# Antibody variants against a class III aminotransferase fold

A leucine in a short loop, between a helix and a strand, marked the center of this site. The target was a bacterial pyridoxal phosphate-dependent enzyme of the aminotransferase class III fold, possibly a single domain of it, and the binder was an antibody Fv. All structures and outcomes here were computed, and none was measured.

Target sequence: PGTHGSTFGGNPLAIAISTAALDVLKDEQLVERSERLGSFLLKALLQLKHPSIKEIRGSGLFIGIELNTDAAPFVDQLIQRGILCKDTHRTIIRLSPPLVIDKEEINQIVAAFQDVFKN

Starting antibody: VH: EVQLVESGGGVVQPGGSLRLSCAASGFTFSDYQMHWVRQAPGKGLEWVSVITFNGRLKYYADSVKGRFSISRDDSKNSLYLQMNSLRTEDTALYYCAKGLTAVGSGMIPTLGAMAVWGQGTTVTVSS VL: QSVLTQPPSASGTPGQRVTISCSGSSSNIGGRYVNWYQQLPGTAPKLLIYSNSKRPSGVPDRFSGSKSGTSASLAISGLQSEDEADYYCAALDSNGRTVFGGGTKLTVL

The central leucine was Leu84. To one side lay a helix bearing Asp76, Ile79 and Gln80, and to the other a helix bearing Glu105, Gln108 and Ile109. Target residues carry no prefix, while H: and L: mark the antibody's heavy and light chains, each numbered sequentially. Every variant was built on the current lead and compared with it, beginning with the starting antibody.

## 1. H:Arg56 and H:Thr101

This variant had leucine in place of H:Arg56 and tyrosine in place of H:Thr101. The arginine, in CDR-H2, had formed salt bridges with Asp76 and Asp87, and the threonine, in CDR-H3, had rested against Leu84.

Predicted affinity was far lower, and the starting antibody remained the lead. No reliable binding geometry emerged. Losing the positive charge between two aspartates was a plausible cause, as was crowding by tyrosine, but the two could not be separated.

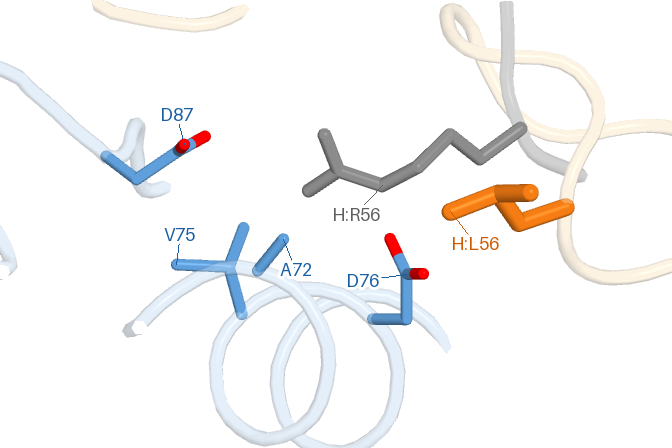
Leucine in place of H:Arg56 near Ala72, Val75, Asp76 and Asp87, with the old side chain gray, the new one orange and target residues blue. Only one of the repeated predictions is pictured each time, with dashes for its possible hydrogen bonds; some don't hold up in repeat predictions, and the text doesn't count them.

## 2. H:Leu57

Valine went in place of H:Leu57, a CDR-H2 residue that had lain against Ile79.

The modelled interaction got weaker, and valine was dropped. The antibody could not be placed on the target with confidence. A shorter side chain, branched close to the backbone, may have failed to reach Ile79.

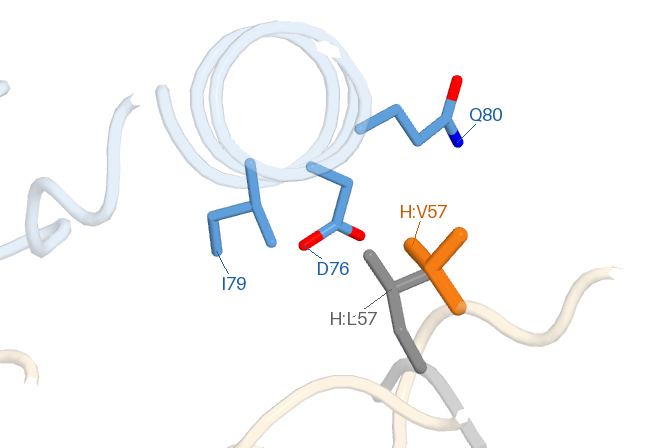
Valine in place of H:Leu57, with Asp76, Ile79 and Gln80.

## 3. H:Asp31 and H:Leu57

Tyrosine in place of H:Asp31 was paired with phenylalanine in place of H:Leu57. The aspartate, in CDR-H1, had no consistent partner on the target, whereas the leucine touched Ile79.

The pair came out far behind in the prediction and was discarded. Again the binding geometry was uncertain. Together with the valine result, this hinted that H:57 needed leucine's particular shape, although the tyrosine could have been responsible.

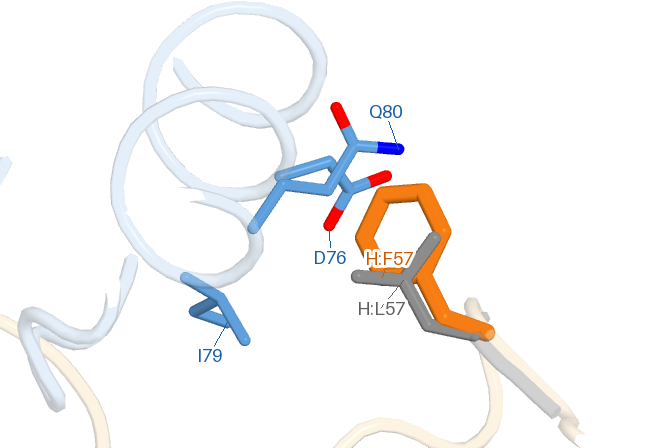
Phenylalanine in place of H:Leu57 near Asp76, Ile79 and Gln80, with the variant overlaid on the earlier design's pose.

## 4. H:Ala102

The substitution was glycine in place of H:Ala102, a CDR-H3 residue with no regular target contact.

Predicted affinity was higher, and this variant became the current lead. The glycine only grazed Leu84, too little to explain the gain. Its greater backbone freedom may have helped the loop settle.

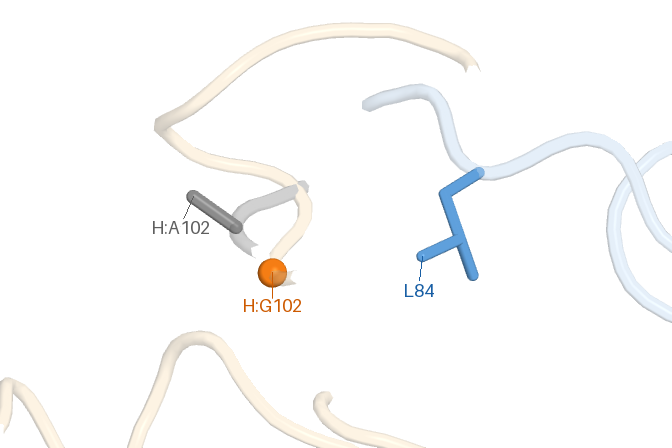
Glycine in place of H:Ala102, with Leu84.

## 5. H:Leu111

Methionine was tried in place of H:Leu111, which had contacted Gly82 and Leu84 from CDR-H3.

The prediction was essentially unchanged, so leucine stayed. Methionine kept no lasting hold on the target, which suggested that those contacts contributed little at this stage.

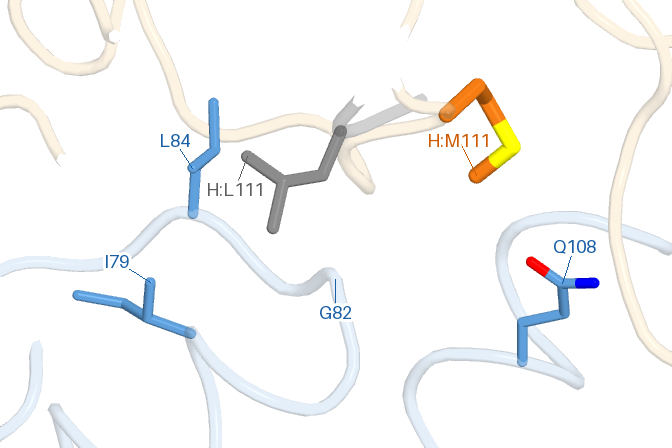
Methionine in place of H:Leu111, with Ile79, Gly82, Leu84 and Gln108.

## 6. H:Met107 and H:Pro109

CDR-H3 received valine in place of both H:Met107 and H:Pro109. In the current lead, the methionine had touched Ile83, Leu84, Leu95 and Ile109, and the proline had touched Glu105.

The modelled interaction got stronger, and both were carried forward. H:Val107 met Cys85, Leu95 and Pro97, while H:Val109 contacted Glu105 and Ile109. Lys86 gained a salt bridge from H:Asp31 and a hydrogen bond from the H:Gly104 backbone, although the bridge between L:Lys54 and Glu105 disappeared. The loop seemed to have found a better seat on the nonpolar surface, but neither valine could be credited alone.

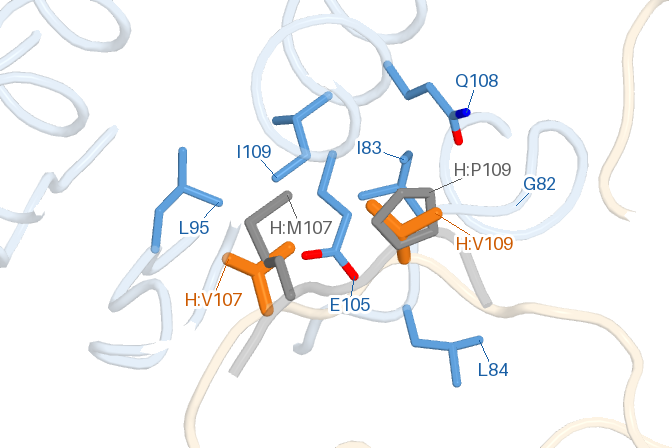
Valines in place of H:Met107 and H:Pro109, with Gly82, Ile83, Leu84, Leu95, Glu105, Gln108 and Ile109.

## 7. L:Gly96

In CDR-L3, leucine went in place of L:Gly96, which had not engaged the target in any consistent way.

This variant came out ahead in the prediction and took over as the current lead. The leucine reached Gln80 and Gly82, probably covering surface that glycine had left open at the end of the helix. H:Gln33 also came against Leu84, and H:Val107 against Ile109.

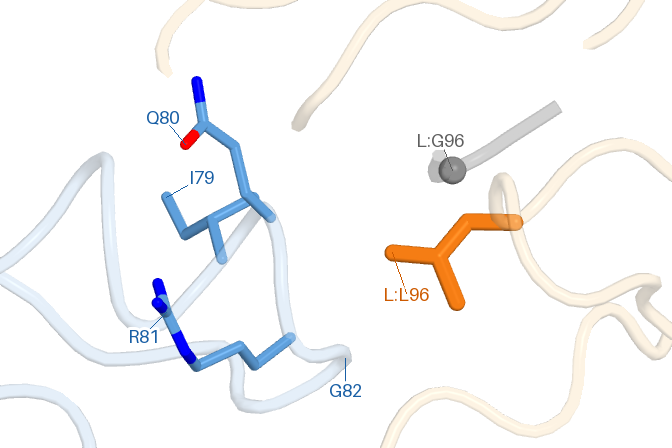
Leucine in place of L:Gly96, with Ile79, Gln80, Arg81 and Gly82.

## 8. H:Phe53

Tyrosine in place of H:Phe53 added a hydroxyl to a CDR-H2 ring that had touched Ile79, Leu84 and Lys86.

Predicted affinity was much lower, and phenylalanine was retained. The tyrosine still met Ile79 and Leu84 and hydrogen-bonded to the Cys85 backbone, but H:Thr110 lost its packing against Gly82 and Leu84. Accommodating the hydroxyl may have cost more than the bond returned, at least with CDR-H3 as it then stood.

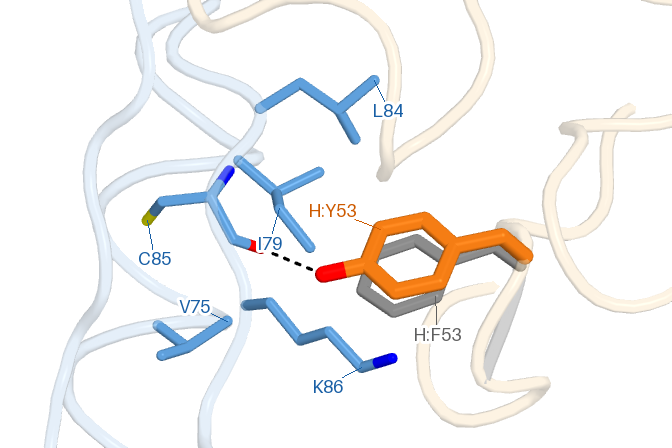
Tyrosine in place of H:Phe53 near Val75, Ile79, Leu84, Cys85 and Lys86, with the old binder overlaid on the new pose.

## 9. H:Ser105

Asparagine was put in place of H:Ser105, a CDR-H3 residue that had just brushed Arg94 and Ser96.

The variant fell behind in the prediction and was set aside. Asparagine made the same marginal contacts, so these offered no explanation for the loss.

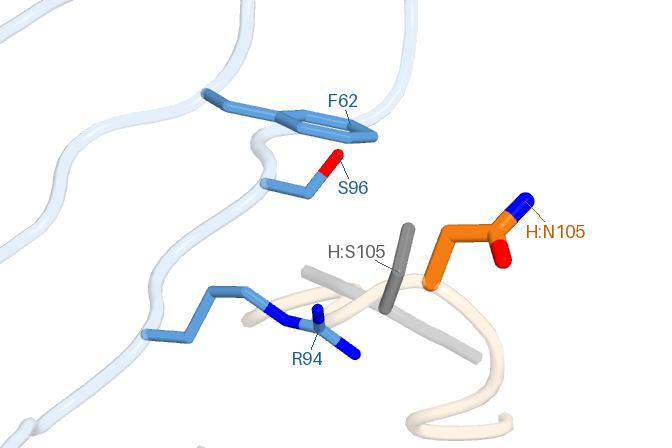
Asparagine in place of H:Ser105, with Phe62, Arg94 and Ser96.

## 10. H:Gln33

This variant carried leucine in place of H:Gln33, the CDR-H1 residue lying against Leu84.

The modelled interaction got much weaker, leaving the lead as it was. Although more hydrophobic, leucine did not maintain contact with Leu84. H:Phe53 and H:Gly104 let go of Lys86, and H:Val107 left Cys85. New CDR-H2 hydrogen bonds to Asp76 and Gln80 did not compensate. Glutamine may have helped support the neighboring loops.

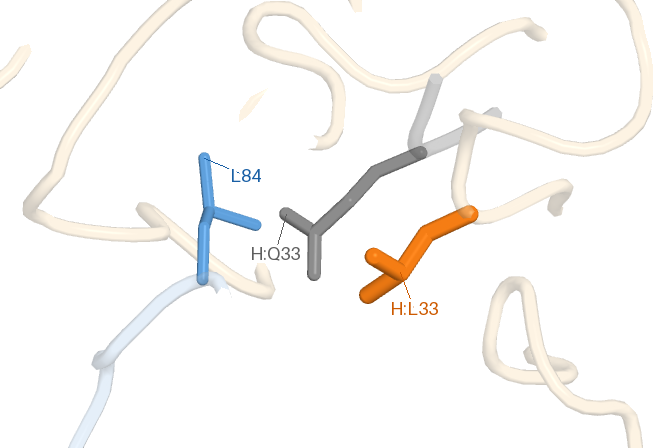
Leucine in place of H:Gln33, with Leu84.

## 11. H:Gln33 and H:Val109

Leucine in place of H:Gln33 was combined with alanine in place of H:Val109. The glutamine had touched Leu84, and the valine Glu105, Gln108 and Ile109.

Predicted affinity was lower, and the pair was not kept. H:Leu33 again stood clear of the target, with the same losses at Cys85 and Lys86. H:Ala109, however, lay against Gly82 and Leu84 and made a main-chain hydrogen bond with Gly82. The setback was smaller than with H:Leu33 alone, suggesting that alanine had helped.

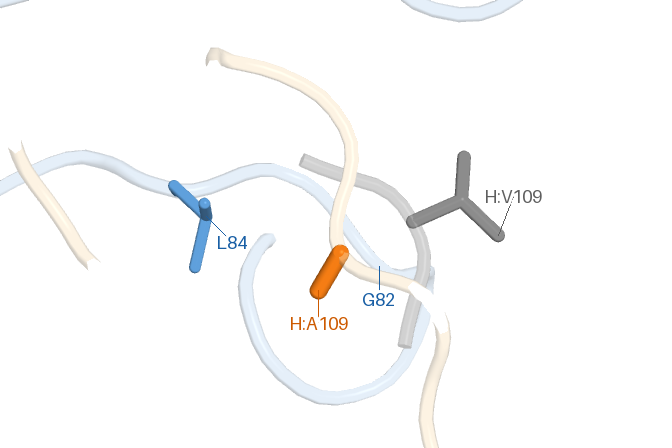
Alanine in place of H:Val109 near Gly82 and Leu84, with the old binder overlaid on the new pose.

## 12. H:Tyr59

Histidine went in place of H:Tyr59, a CDR-H2 residue in faint contact with Gln80.

The prediction put this variant behind, so tyrosine remained. Histidine had no persistent target contact, L:Leu96 lost Gly82, and H:Gln33 lost Leu84. The larger ring may have braced its neighbors as well as reaching toward Gln80.

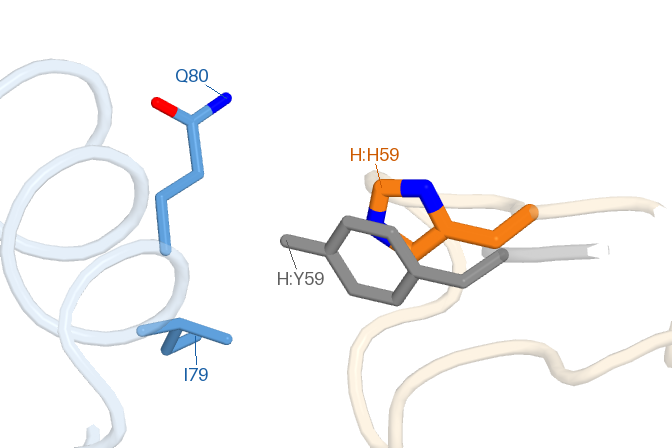
Histidine in place of H:Tyr59, with Ile79 and Gln80.

## 13. H:Gly104

Tyrosine was introduced in place of H:Gly104, whose backbone had hydrogen-bonded to Lys86.

The modelled interaction got weaker, and glycine was kept. Tyrosine also hydrogen-bonded to Lys86, but the lysine's salt bridge with H:Asp31 was lost, as was the contact between H:Val107 and Cys85. A bulky ring probably disturbed this stretch of CDR-H3.

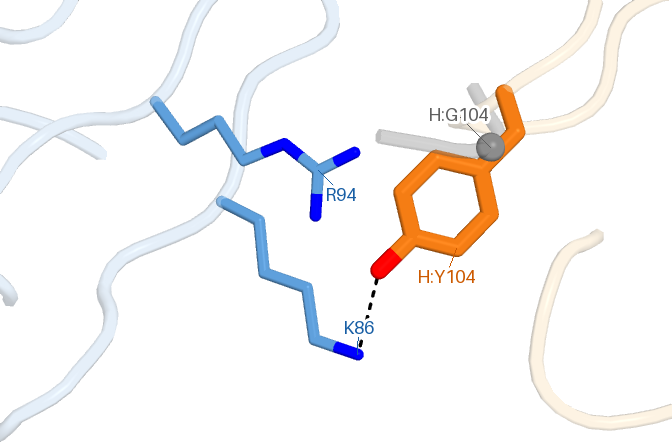
Tyrosine in place of H:Gly104, with Lys86 and Arg94.

## 14. H:Phe53 and H:Thr110

Tyrosine in place of H:Phe53 was paired with aspartate in place of H:Thr110. The phenylalanine had contacted Ile79, Leu84 and Lys86. The threonine had lain against Gly82 and Leu84, sharing a main-chain hydrogen bond with Gly82.

The variant came out about level in the prediction and did not replace the lead. The antibody sat differently, with H:Tyr53 again bonded to the Cys85 backbone and H:Asp110 off the target. H:Asn54 and H:Tyr59 gained hydrogen bonds to Asp76 and Gln80, respectively. Since tyrosine alone had been so costly, aspartate appeared to offset it, perhaps through the repositioning.

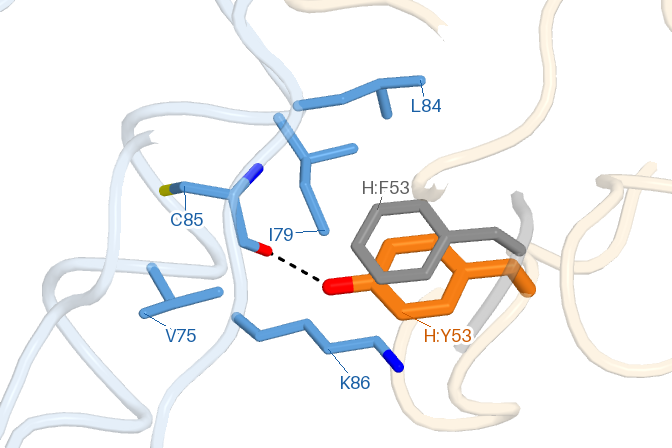
Tyrosine in place of H:Phe53, with Val75, Ile79, Leu84, Cys85 and Lys86.

## 15. H:Val109 and H:Thr110

Alanine in place of H:Val109 accompanied aspartate in place of H:Thr110. The valine had faced Glu105, Gln108 and Ile109, while the threonine had touched Gly82 and Leu84 and supplied the main-chain bond to Gly82.

Predicted affinity was higher, making this the current lead. As the antibody moved, H:Ala109 took over the Gly82 bond and the contact with Leu84, and H:Asp110 had no stable partner. The H:Asn54 and H:Tyr59 hydrogen bonds formed again, while H:Gln33 and H:Phe53 left Leu84. The loop had apparently slipped by one residue, placing a small nonpolar group against the target and leaving the charge free. Each substitution had softened a loss earlier, so both probably contributed.

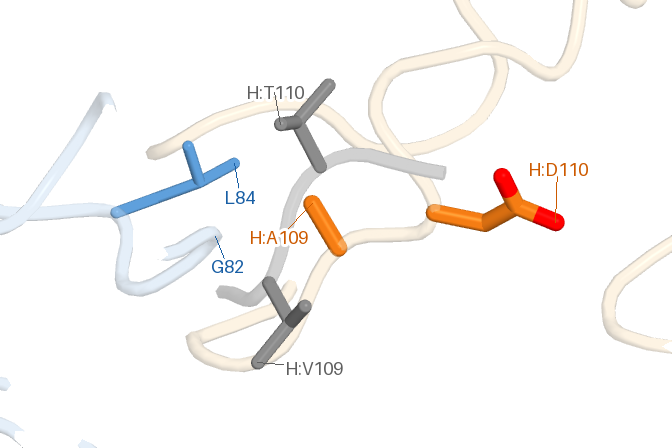
Alanine in place of H:Val109 and aspartate in place of H:Thr110 near Gly82 and Leu84, with the old binder overlaid on the new pose.

## 16. H:Leu57 and H:Val107

This variant had glutamate in place of H:Leu57 and phenylalanine in place of H:Val107. The leucine had spanned Asp76, Ile79 and Gln80. The valine had touched Leu95, Pro97 and Ile109, with a main-chain hydrogen bond to Leu84.

The pair came out behind in the prediction and was not adopted. Phenylalanine preserved that bond and those contacts, adding packing against Ile83, Leu84 and Ser96. Glutamate lost Ile79 and Gln80 and brought a negative charge close to Asp76. That repulsion was the likelier cause, though neither substitution was tested alone.

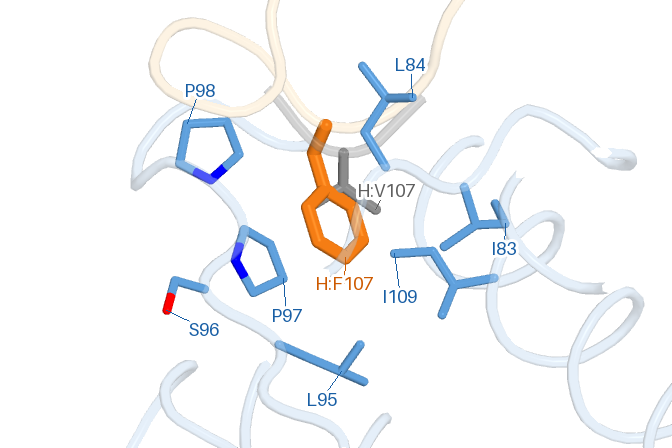
Phenylalanine in place of H:Val107, with Ile83, Leu84, Leu95, Ser96, Pro97, Pro98 and Ile109.

## The best design and the target's preferences

Variant 15 was the best overall, with a confidently modelled interface and far higher predicted affinity than the starting antibody. It carried H:Gly102, H:Val107, H:Ala109, H:Asp110 and L:Leu96.

Final antibody: VH: EVQLVESGGGVVQPGGSLRLSCAASGFTFSDYQMHWVRQAPGKGLEWVSVITFNGRLKYYADSVKGRFSISRDDSKNSLYLQMNSLRTEDTALYYCAKGLTGVGSGVIADLGAMAVWGQGTTVTVSS VL: QSVLTQPPSASGTPGQRVTISCSGSSSNIGGRYVNWYQQLPGTAPKLLIYSNSKRPSGVPDRFSGSKSGTSASLAISGLQSEDEADYYCAALDSNLRTVFGGGTKLTVL

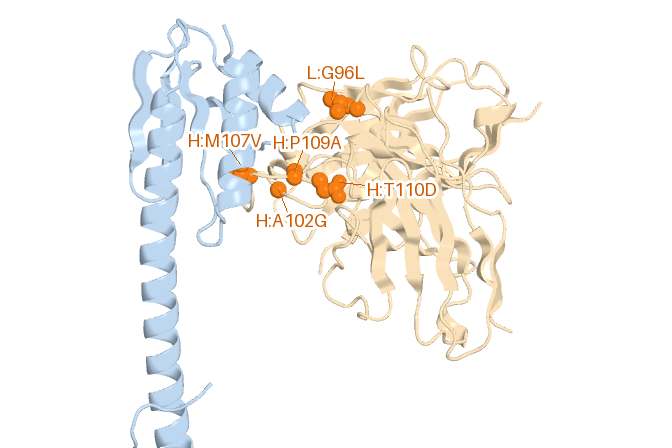
The whole final complex, with the target pale blue, the binder pale orange and side chains that differ from the start as orange spheres.

The predictions favored a CDR-H3 that hydrogen-bonded to the backbone of Gly82 and Leu84 through H:Ala109 and H:Val107, and surrounded Leu84 with the modest side chains of H:Thr101, H:Val103 and H:Ala109. Nonpolar H:Val107 covered Leu95, Pro97 and Ile109, with H:Ile108 along the adjacent helix. Glycine suited H:102 and H:104, and aspartate at H:110 appeared to help without touching the target.

Elsewhere, the favored design matched charges, setting H:Arg56 against Asp76 and Asp87, and H:Asp31 against Lys86. H:Phe53 and H:Leu57 gave Ile79 hydrophobic cover, H:Asn54 bonded to Asp76, and H:Tyr59 and L:Leu96 engaged Gln80.

The predictions argued against valine at H:57, leucine at H:33, histidine at H:59, asparagine at H:105, and tyrosine at H:53 or H:104. Less certainly, because these came in paired substitutions, they disfavored removing H:Arg56 or putting an aromatic ring or a negative charge at H:57.